# Designing a minibinder for an acyl-CoA thioester hydrolase

The target is an acyl-CoA thioester hydrolase from Rhizobiaceae.

Target sequence: MEQAADITVGEVRIPFRDIDMHGHMHNAAYYAHAEAAVAGLWRHRPQGENDPVYFVRKSGCTFHRGLRLDDVARFKVAVTRIGATSLTFAVAITSEGAPVAELEIVWVAVDPATRQPVNVPQTVRDWLKAFLS

Starting binder: MSKAEKFENREAAVAFMFRFLEEERGEELNGDDEFSYEEWDEAYDLLWEYVKAHGVTEENFEAAFTAFMETFQ

In silico complex, binder last:
């Protein structure tokens, strides 16, 4: 029997399109891949009627070393804060077991009709607690 | 009445949250006030840190805070 996939983990082989003229992964590409890793977790959320829309409030990255073409990067997603209207994700990037970068990504929940902040739905809040670090 | 008992009653918990934040900010609050995302999160953190020390469960707090936010709609 196959084990269930760990939805907090992703892997990416770094493609040529992500490489800058100096042979290193573009800084912006780290953010794009980290958001994709968060999306990998997020697609498994409990969904309901009238769910909020989430916007990125801010993102930040601490770089330790560069990635190069065809490096395999592993992304590990954790939740570090479940606020009233915000969610904070941490994404740890490693390659060959060594640290590459850490990102912090903050989402805010918004009612798309009123554009006002709304509470993160209770079912989502309860689900996210499994991933708190 | 303990804080834990108070938070079993949605209306009492919401009233407590209004009083708590009014005291913390030094000004009256009402449903016409607008909170930024940061202000909502600060309010949540301040209230939770206080009430969890007084025996309020996270489940009861979360439900009460949702009701509290709804008064601003």
């Amino acid at each position: 029997m196959e084990q269930a996939a760990d939805i907090t983990v992703g892997e990416v082989r770094i493609p040529f399109r992500d490489i800058d003229m100096h042979g290193h992964m573009h800084n912006a590409a780290y953010y794009a891949h980290a958001e994709a890793a968060v999306a990998g977790l997020w697609r498994h959320r409990p969904q309901g009627e009238n769910d909020p829309v989430y916007f990125v409030r801010k993102s930040g990255c601490t770089f330790h070393r560069g990635l190069r073409l065809d490096d395999v990067a592993r992304f590990k997603v954790a939740v570090t804060r479940i606020g009233a209207t915000s969610l904070t994700f941490a994404v740890a990037i490693t390659s060959e077991g060594a640290p590459v970068a850490e990102l912090e990504i903050v989402w805010v929940a918004v009612d798309p009709a009123t554009r006002q902040p709304v509470n993160v739905p209770q079912t989502v809040r309860d689900w996210l607690k499994a991933f708190l670090s | 009445m303990s804080k834990a008992e108070k938070f079993e009653n949605r209306e009492a918990a919401v009233a407590f949250m209004f009083r708590f934040l009014e005291e913390e900010r030094g000004e009256e609050l009402n449903g016409d006030d607008e909170f930024s995302y940061e202000e909502w999160d600060e309010a949540y953190d301040l209230l939770w840190e206080y009430v969890k020390a007084h025996g309020v469960t996270e489940e009861n707090f979360e439900a009460a805070f949702t009701a509290f936010m709804e008064t601003f709609q």

All structures and binding effects here are model predictions, so experiments might show something different.

## Trial 1: D41N

Could D41N boost the binder's affinity for the target?

Prediction: No, it likely reduces binding. Asp41, on binder helix 3, forms a salt bridge with the target's Arg81 and hydrogen bonds with Ser86 and the backbone of Ala84 and Thr85. Asparagine is similar in size but neutral, and the variant cannot be placed reliably, which suggests that the charge matters. The starting binder remains the working design.

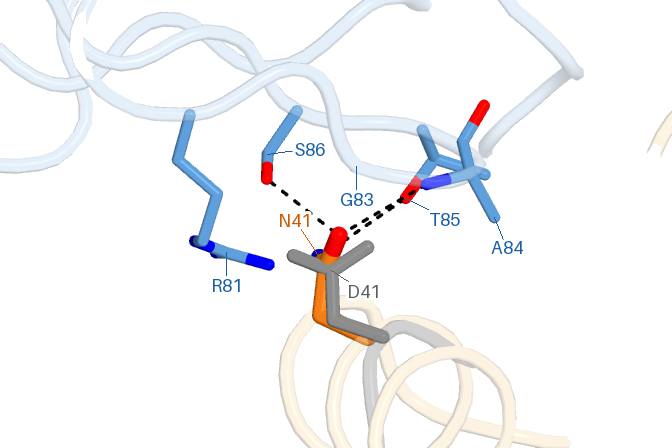
D41N, with the old side chain in gray, the new one in orange, and target residues Arg81, Gly83, Ala84, Thr85 and Ser86 in blue. Each close-up shows one of several predicted models, with close polar atoms joined by dashes; the text follows the consensus of the predictions, so the two can differ.

## Trial 2: Y37F

How does Y37F alter the way the binder recognises the target?

Prediction: Recognition improves. Tyr37, on binder helix 3, rests against the target's Val108 and Pro117. Phenylalanine keeps both, also reaches Arg57 and Val110, and hydrogen bonds to Thr85 through its own backbone. A ring without the hydroxyl probably suits this largely nonpolar patch better. Y37F joins the working design.

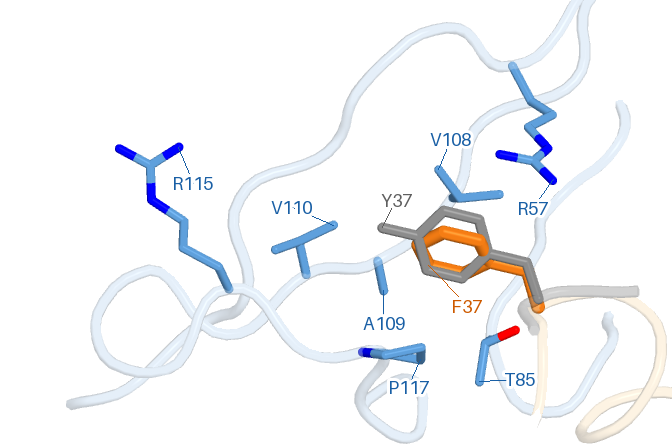
Y37F beside target residues including Arg57, Thr85, Val108, Val110 and Pro117.

## Trial 3: F37M

May I ask whether F37M is bad news for binding?

Prediction: Yes, it is very bad news. The binder's Phe37 lies against the target's Arg57, Val108, Val110 and Pro117, whereas methionine yields no convincing complex. Both side chains are hydrophobic, so the patch seems to need a flat, rigid ring as well. Phe37 stays.

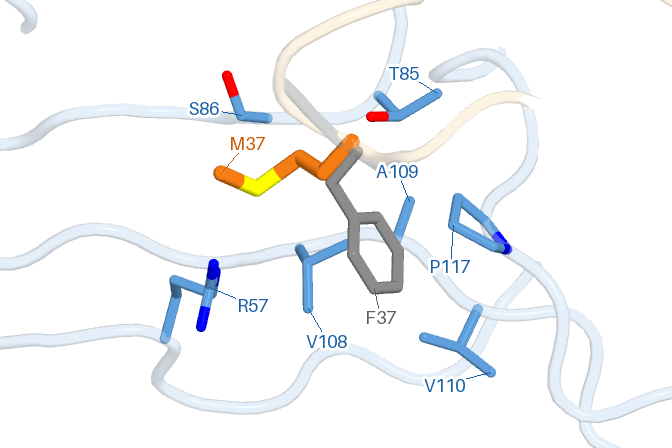
F37M with target residues including Arg57, Val108, Val110 and Pro117.

## Trial 4: E62R

Is E62R likely to harm binding?

Prediction: No, it is likely about neutral. Glu62, on binder helix 4, hydrogen bonds to the target's Asn119, lies against Gln122 and Arg125, and forms a salt bridge with the latter. Arginine adds hydrogen bonds to Gln122 and the Val120 backbone, but replaces the salt bridge with a positive charge near Arg125. These effects may cancel, and the mutation is not kept.

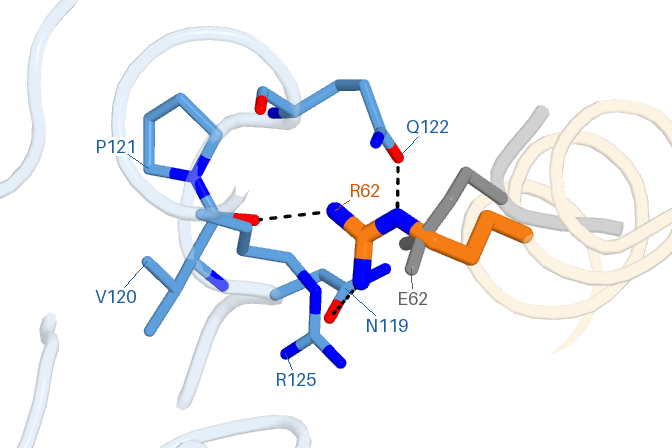
E62R near target residues Asn119, Val120, Gln122 and Arg125.

## Trial 5: K3E/K6L

Could K3E/K6L strengthen the binder's hold on the target?

Prediction: Yes, it likely boosts binding. Both positions sit on binder helix 1 and make no lasting contact with the target before or after, so contacts do not explain the gain. An effect on the binder's fold or overall charge is possible, and neither mutation can be credited alone. Both enter the working design.

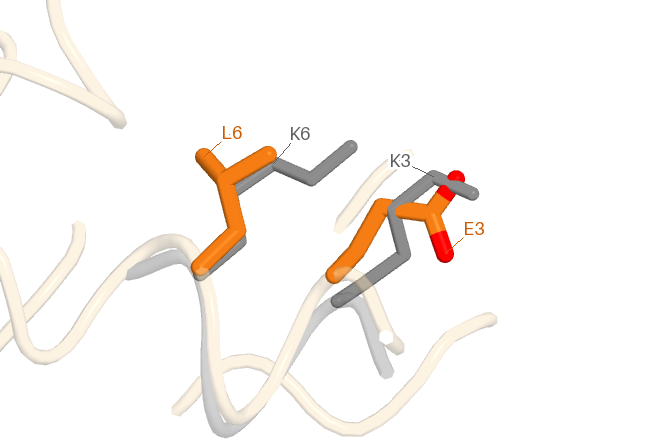
K3E/K6L on the binder, with no target residue near enough to be drawn.

## Trial 6: E62D/M69V

What does E62D/M69V do to recognition of the target?

Prediction: Recognition worsens sharply. On binder helix 4, Glu62 engages the target's Asn119, Gln122 and Arg125, while Met69 covers Pro117, Val118 and Asn119. The variant has no dependable bound arrangement. Both replacements are shorter and less favorable in a helix, so either could be responsible. Neither is kept.

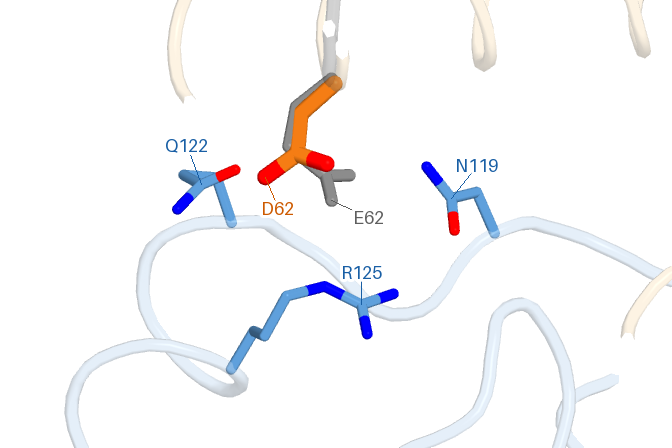
E62D, with the variant laid onto the earlier design's pose, beside target residues Asn119, Gln122 and Arg125.

## Trial 7: E62N

Would you say that E62N is bad news for binding?

Prediction: No, it is good news. The binder's Asn62 gives up glutamate's salt bridge with the target's Arg125, but keeps the packing against Gln122 and Arg125 and the hydrogen bond to Asn119. It adds a hydrogen bond to Gln122 and another from its own backbone to Asn119. These appear to outweigh both the lost bridge and the loss of packing between the binder's Tyr44 and Arg125, without the repulsion that arginine brings. E62N joins the working design.

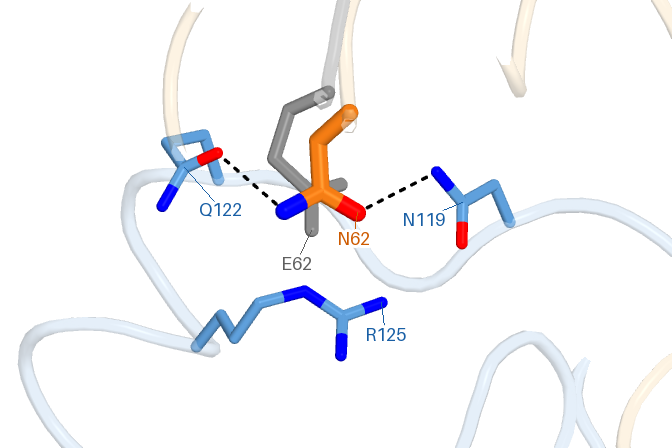
E62N with target residues Asn119, Gln122 and Arg125.

## Trial 8: F65I

Is F65I likely to be harmful to binding?

Prediction: Yes, it is likely very harmful. Phe65, on binder helix 4, leans on the target's Ala84, while isoleucine leaves that residue and meets Asn119 instead. The shorter, branched side chain probably cannot fill the space that the ring occupies. Phe65 stays.

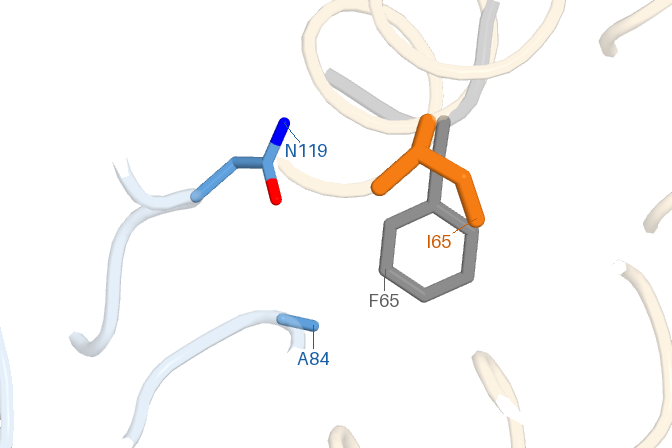
F65I near target residues Ala84 and Asn119.

## Trial 9: Y44F/T66Q

Could Y44F/T66Q raise the binder's affinity?

Prediction: No, it likely reduces binding greatly. Tyr44, on binder helix 3, touches the target's Ala84 and hydrogen bonds to Arg125, and Thr66, on helix 4, hydrogen bonds to the target's Asn119. No trustworthy complex emerges for the variant. The missing tyrosine hydroxyl, the longer reach of glutamine, or both could be the cause. The pair is dropped.

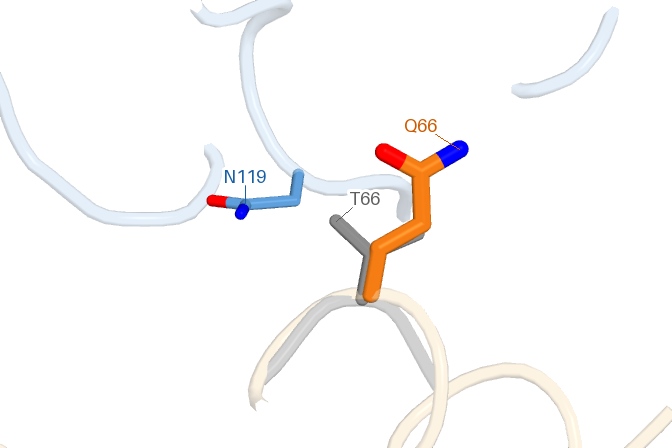
T66Q beside the target's Asn119, with the variant overlaid on the earlier design's pose.

## Trial 10: F35W

How does F35W affect the binder's recognition of the target?

Prediction: Recognition is essentially unchanged. Phe35 sits in a binder loop and only grazes the target's Pro117, as does tryptophan. A larger ring seems to offer little at this edge of the interface, and the working design keeps Phe35.

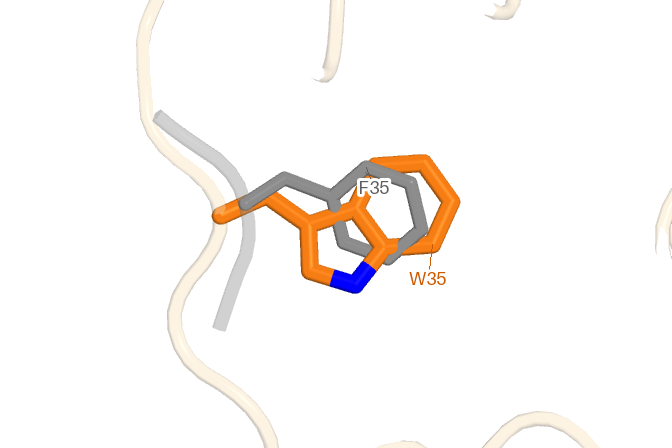
F35W on the binder, with no target residue close enough to appear.

## Trial 11: F37Y

May I ask whether F37Y spells trouble for binding?

Prediction: Yes, binding is expected to weaken. Tyrosine at binder position 37 keeps the contacts with the target's Arg57 and Val108 and the backbone hydrogen bond to Thr85, but loses Val110 and Pro117. As in trial 2, only phenylalanine reaches Val110, which supports the idea that the hydroxyl hinders a snug fit. Phe37 is retained.

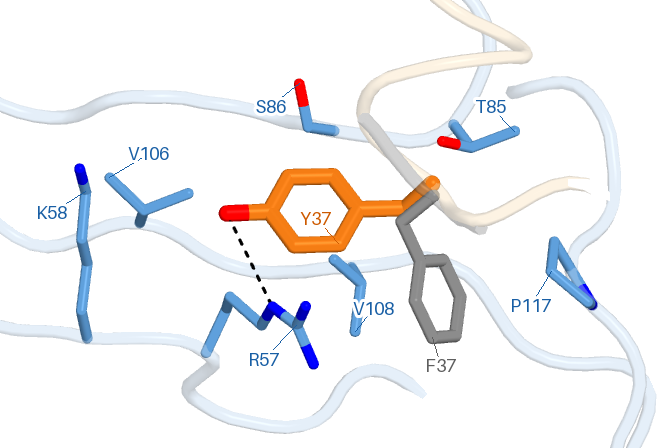
F37Y among target residues including Arg57, Thr85, Val108 and Pro117.

## Trial 12: N62D/M69Q

Is N62D/M69Q likely to damage binding?

Prediction: Yes, likely severely. The binder's Asn62 hydrogen bonds to the target's Asn119 and Gln122, and its Met69 lies across the target's Thr85, Pro117, Val118 and Asn119. With a charge at 62 and a polar amide at 69, the binder finds no reliable position. Trial 6 also pairs Asp62 with the loss of Met69, so the two effects cannot be separated. Neither mutation is kept.

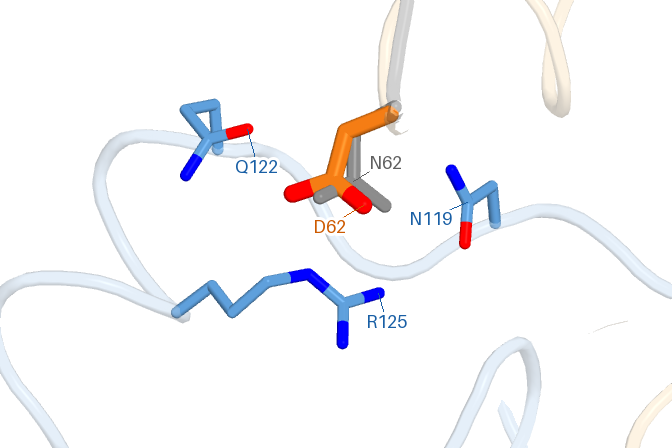
N62D, with the variant placed on the earlier design's pose, near target residues Asn119, Gln122 and Arg125.

## Trial 13: W40H

Could W40H tighten the binder's grip on the target?

Prediction: No, it likely weakens binding a great deal. Trp40, on binder helix 3, sits against the target's Thr85 and Pro117. Histidine touches the same residues, and the binder's Gln73 even gains contact with the target's Gln116 and a hydrogen bond to the Pro117 backbone. The contacts therefore do not explain the drop, though the smaller, more polar ring may bury less surface. Trp40 stays.

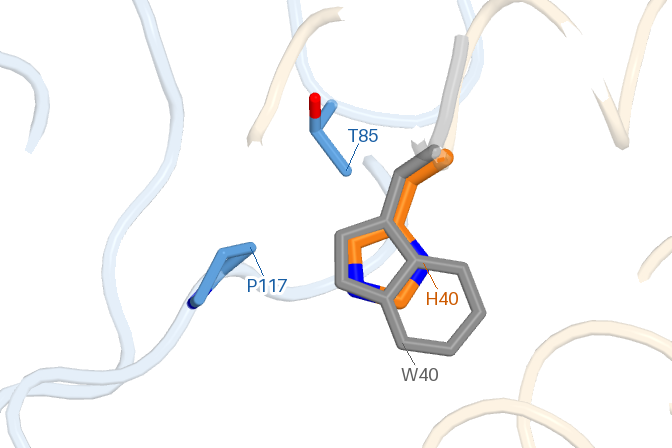
W40H beside target residues Thr85 and Pro117.

## Trial 14: E38Q/Y44R

How does E38Q/Y44R change recognition of the target?

Prediction: Recognition worsens. On binder helix 3, Gln38 loses the salt bridge that glutamate makes with the target's Arg57. Arg44 still touches the target's Ala84, but trades tyrosine's hydrogen bond to Arg125 for a close contact between like charges. The binder's Phe37 and Asn62 also lose their packing against Arg57 and Arg125, respectively. Either change in charge could contribute, and the working design takes neither.

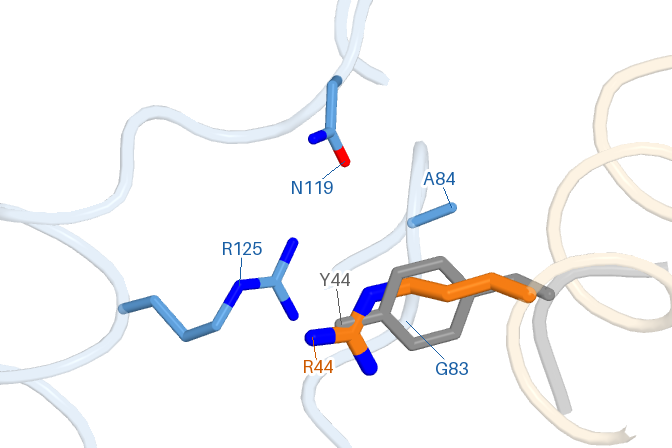
Y44R with target residues Gly83, Ala84, Asn119 and Arg125.

## Trial 15: W40V

Could you tell me whether W40V is bad news for binding?

Prediction: Yes, it is very bad news. Valine replaces the binder's broad ring over the target's Thr85 and Pro117, and no credible bound structure results. Since both histidine and the nonpolar valine fare poorly, tryptophan's size probably matters here. The working design keeps Trp40.

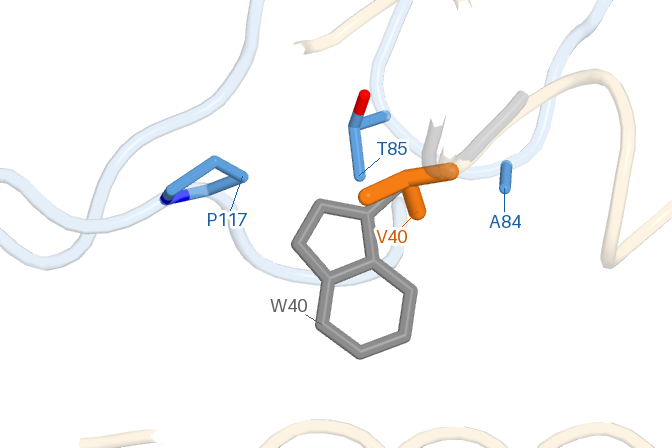
W40V near target residues Ala84, Thr85 and Pro117.

## Trial 16: D41N

Is D41N likely to harm binding in the current working design?

Prediction: Yes, it is likely very harmful. The binder's Asp41 pairs with the target's Arg81, touches Gly83, and hydrogen bonds to Thr85, Ser86 and the backbone of Ala84 and Thr85. As in trial 1, asparagine leaves the binder without a clear placement, so the gains elsewhere apparently cannot make up for the carboxylate. Asp41 stays.

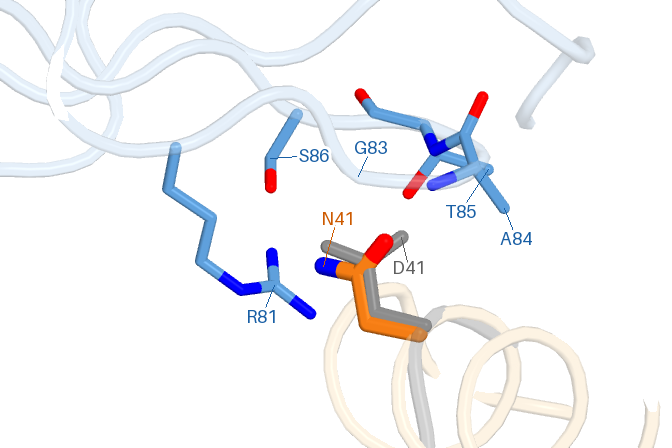
D41N, with the variant laid onto the earlier design's pose, among target residues Arg81, Gly83, Ala84, Thr85 and Ser86.

## Which design comes out best?

The best design carries K3E/K6L/Y37F/E62N. It is predicted to bind far better than the starting binder, and its interface is modelled with confidence.

Final sequence: MSEAELFENREAAVAFMFRFLEEERGEELNGDDEFSFEEWDEAYDLLWEYVKAHGVTEENFNAAFTAFMETFQ

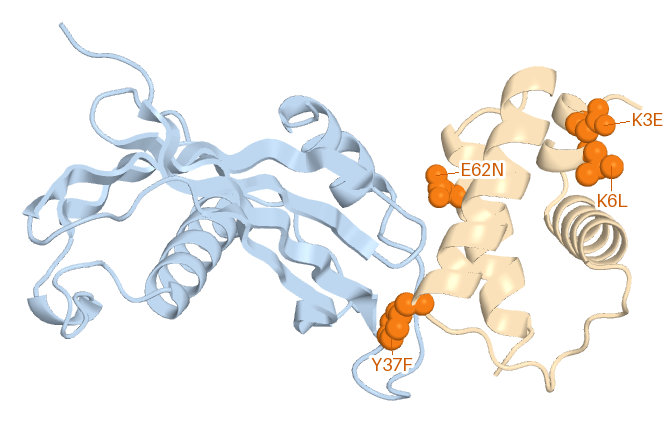
The whole final complex, with the target in pale blue, the binder in pale orange, and the side chains that differ from the start as orange spheres.

## What does this target want from a binder?

On binder helix 3, the predictions favor aspartate at 41 for the target's Arg81 and the stretch from Gly83 to Ser86, phenylalanine at 37 for Val108, Val110 and Pro117, and tryptophan at 40 over Thr85 and Pro117. On helix 4, they favor a neutral asparagine at 62, hydrogen bonding to the target's Asn119 and Gln122, and phenylalanine at 65 against Ala84.

The binder's acidic Glu38, hydroxyl-bearing Tyr44 and Thr66, and nonpolar Met69 also look worth keeping, although each is changed only alongside another mutation. Its Asp45 and Glu58 form modelled salt bridges with the target's Arg81 and Lys129, but are untested. Away from the interface, K3E/K6L is favored as a pair.

The predictions argue against neutralising Asp41, shrinking the aromatic side chains at 37, 40 or 65, adding a hydroxyl to the ring at 37, and combining Asp62 with valine or glutamine at 69.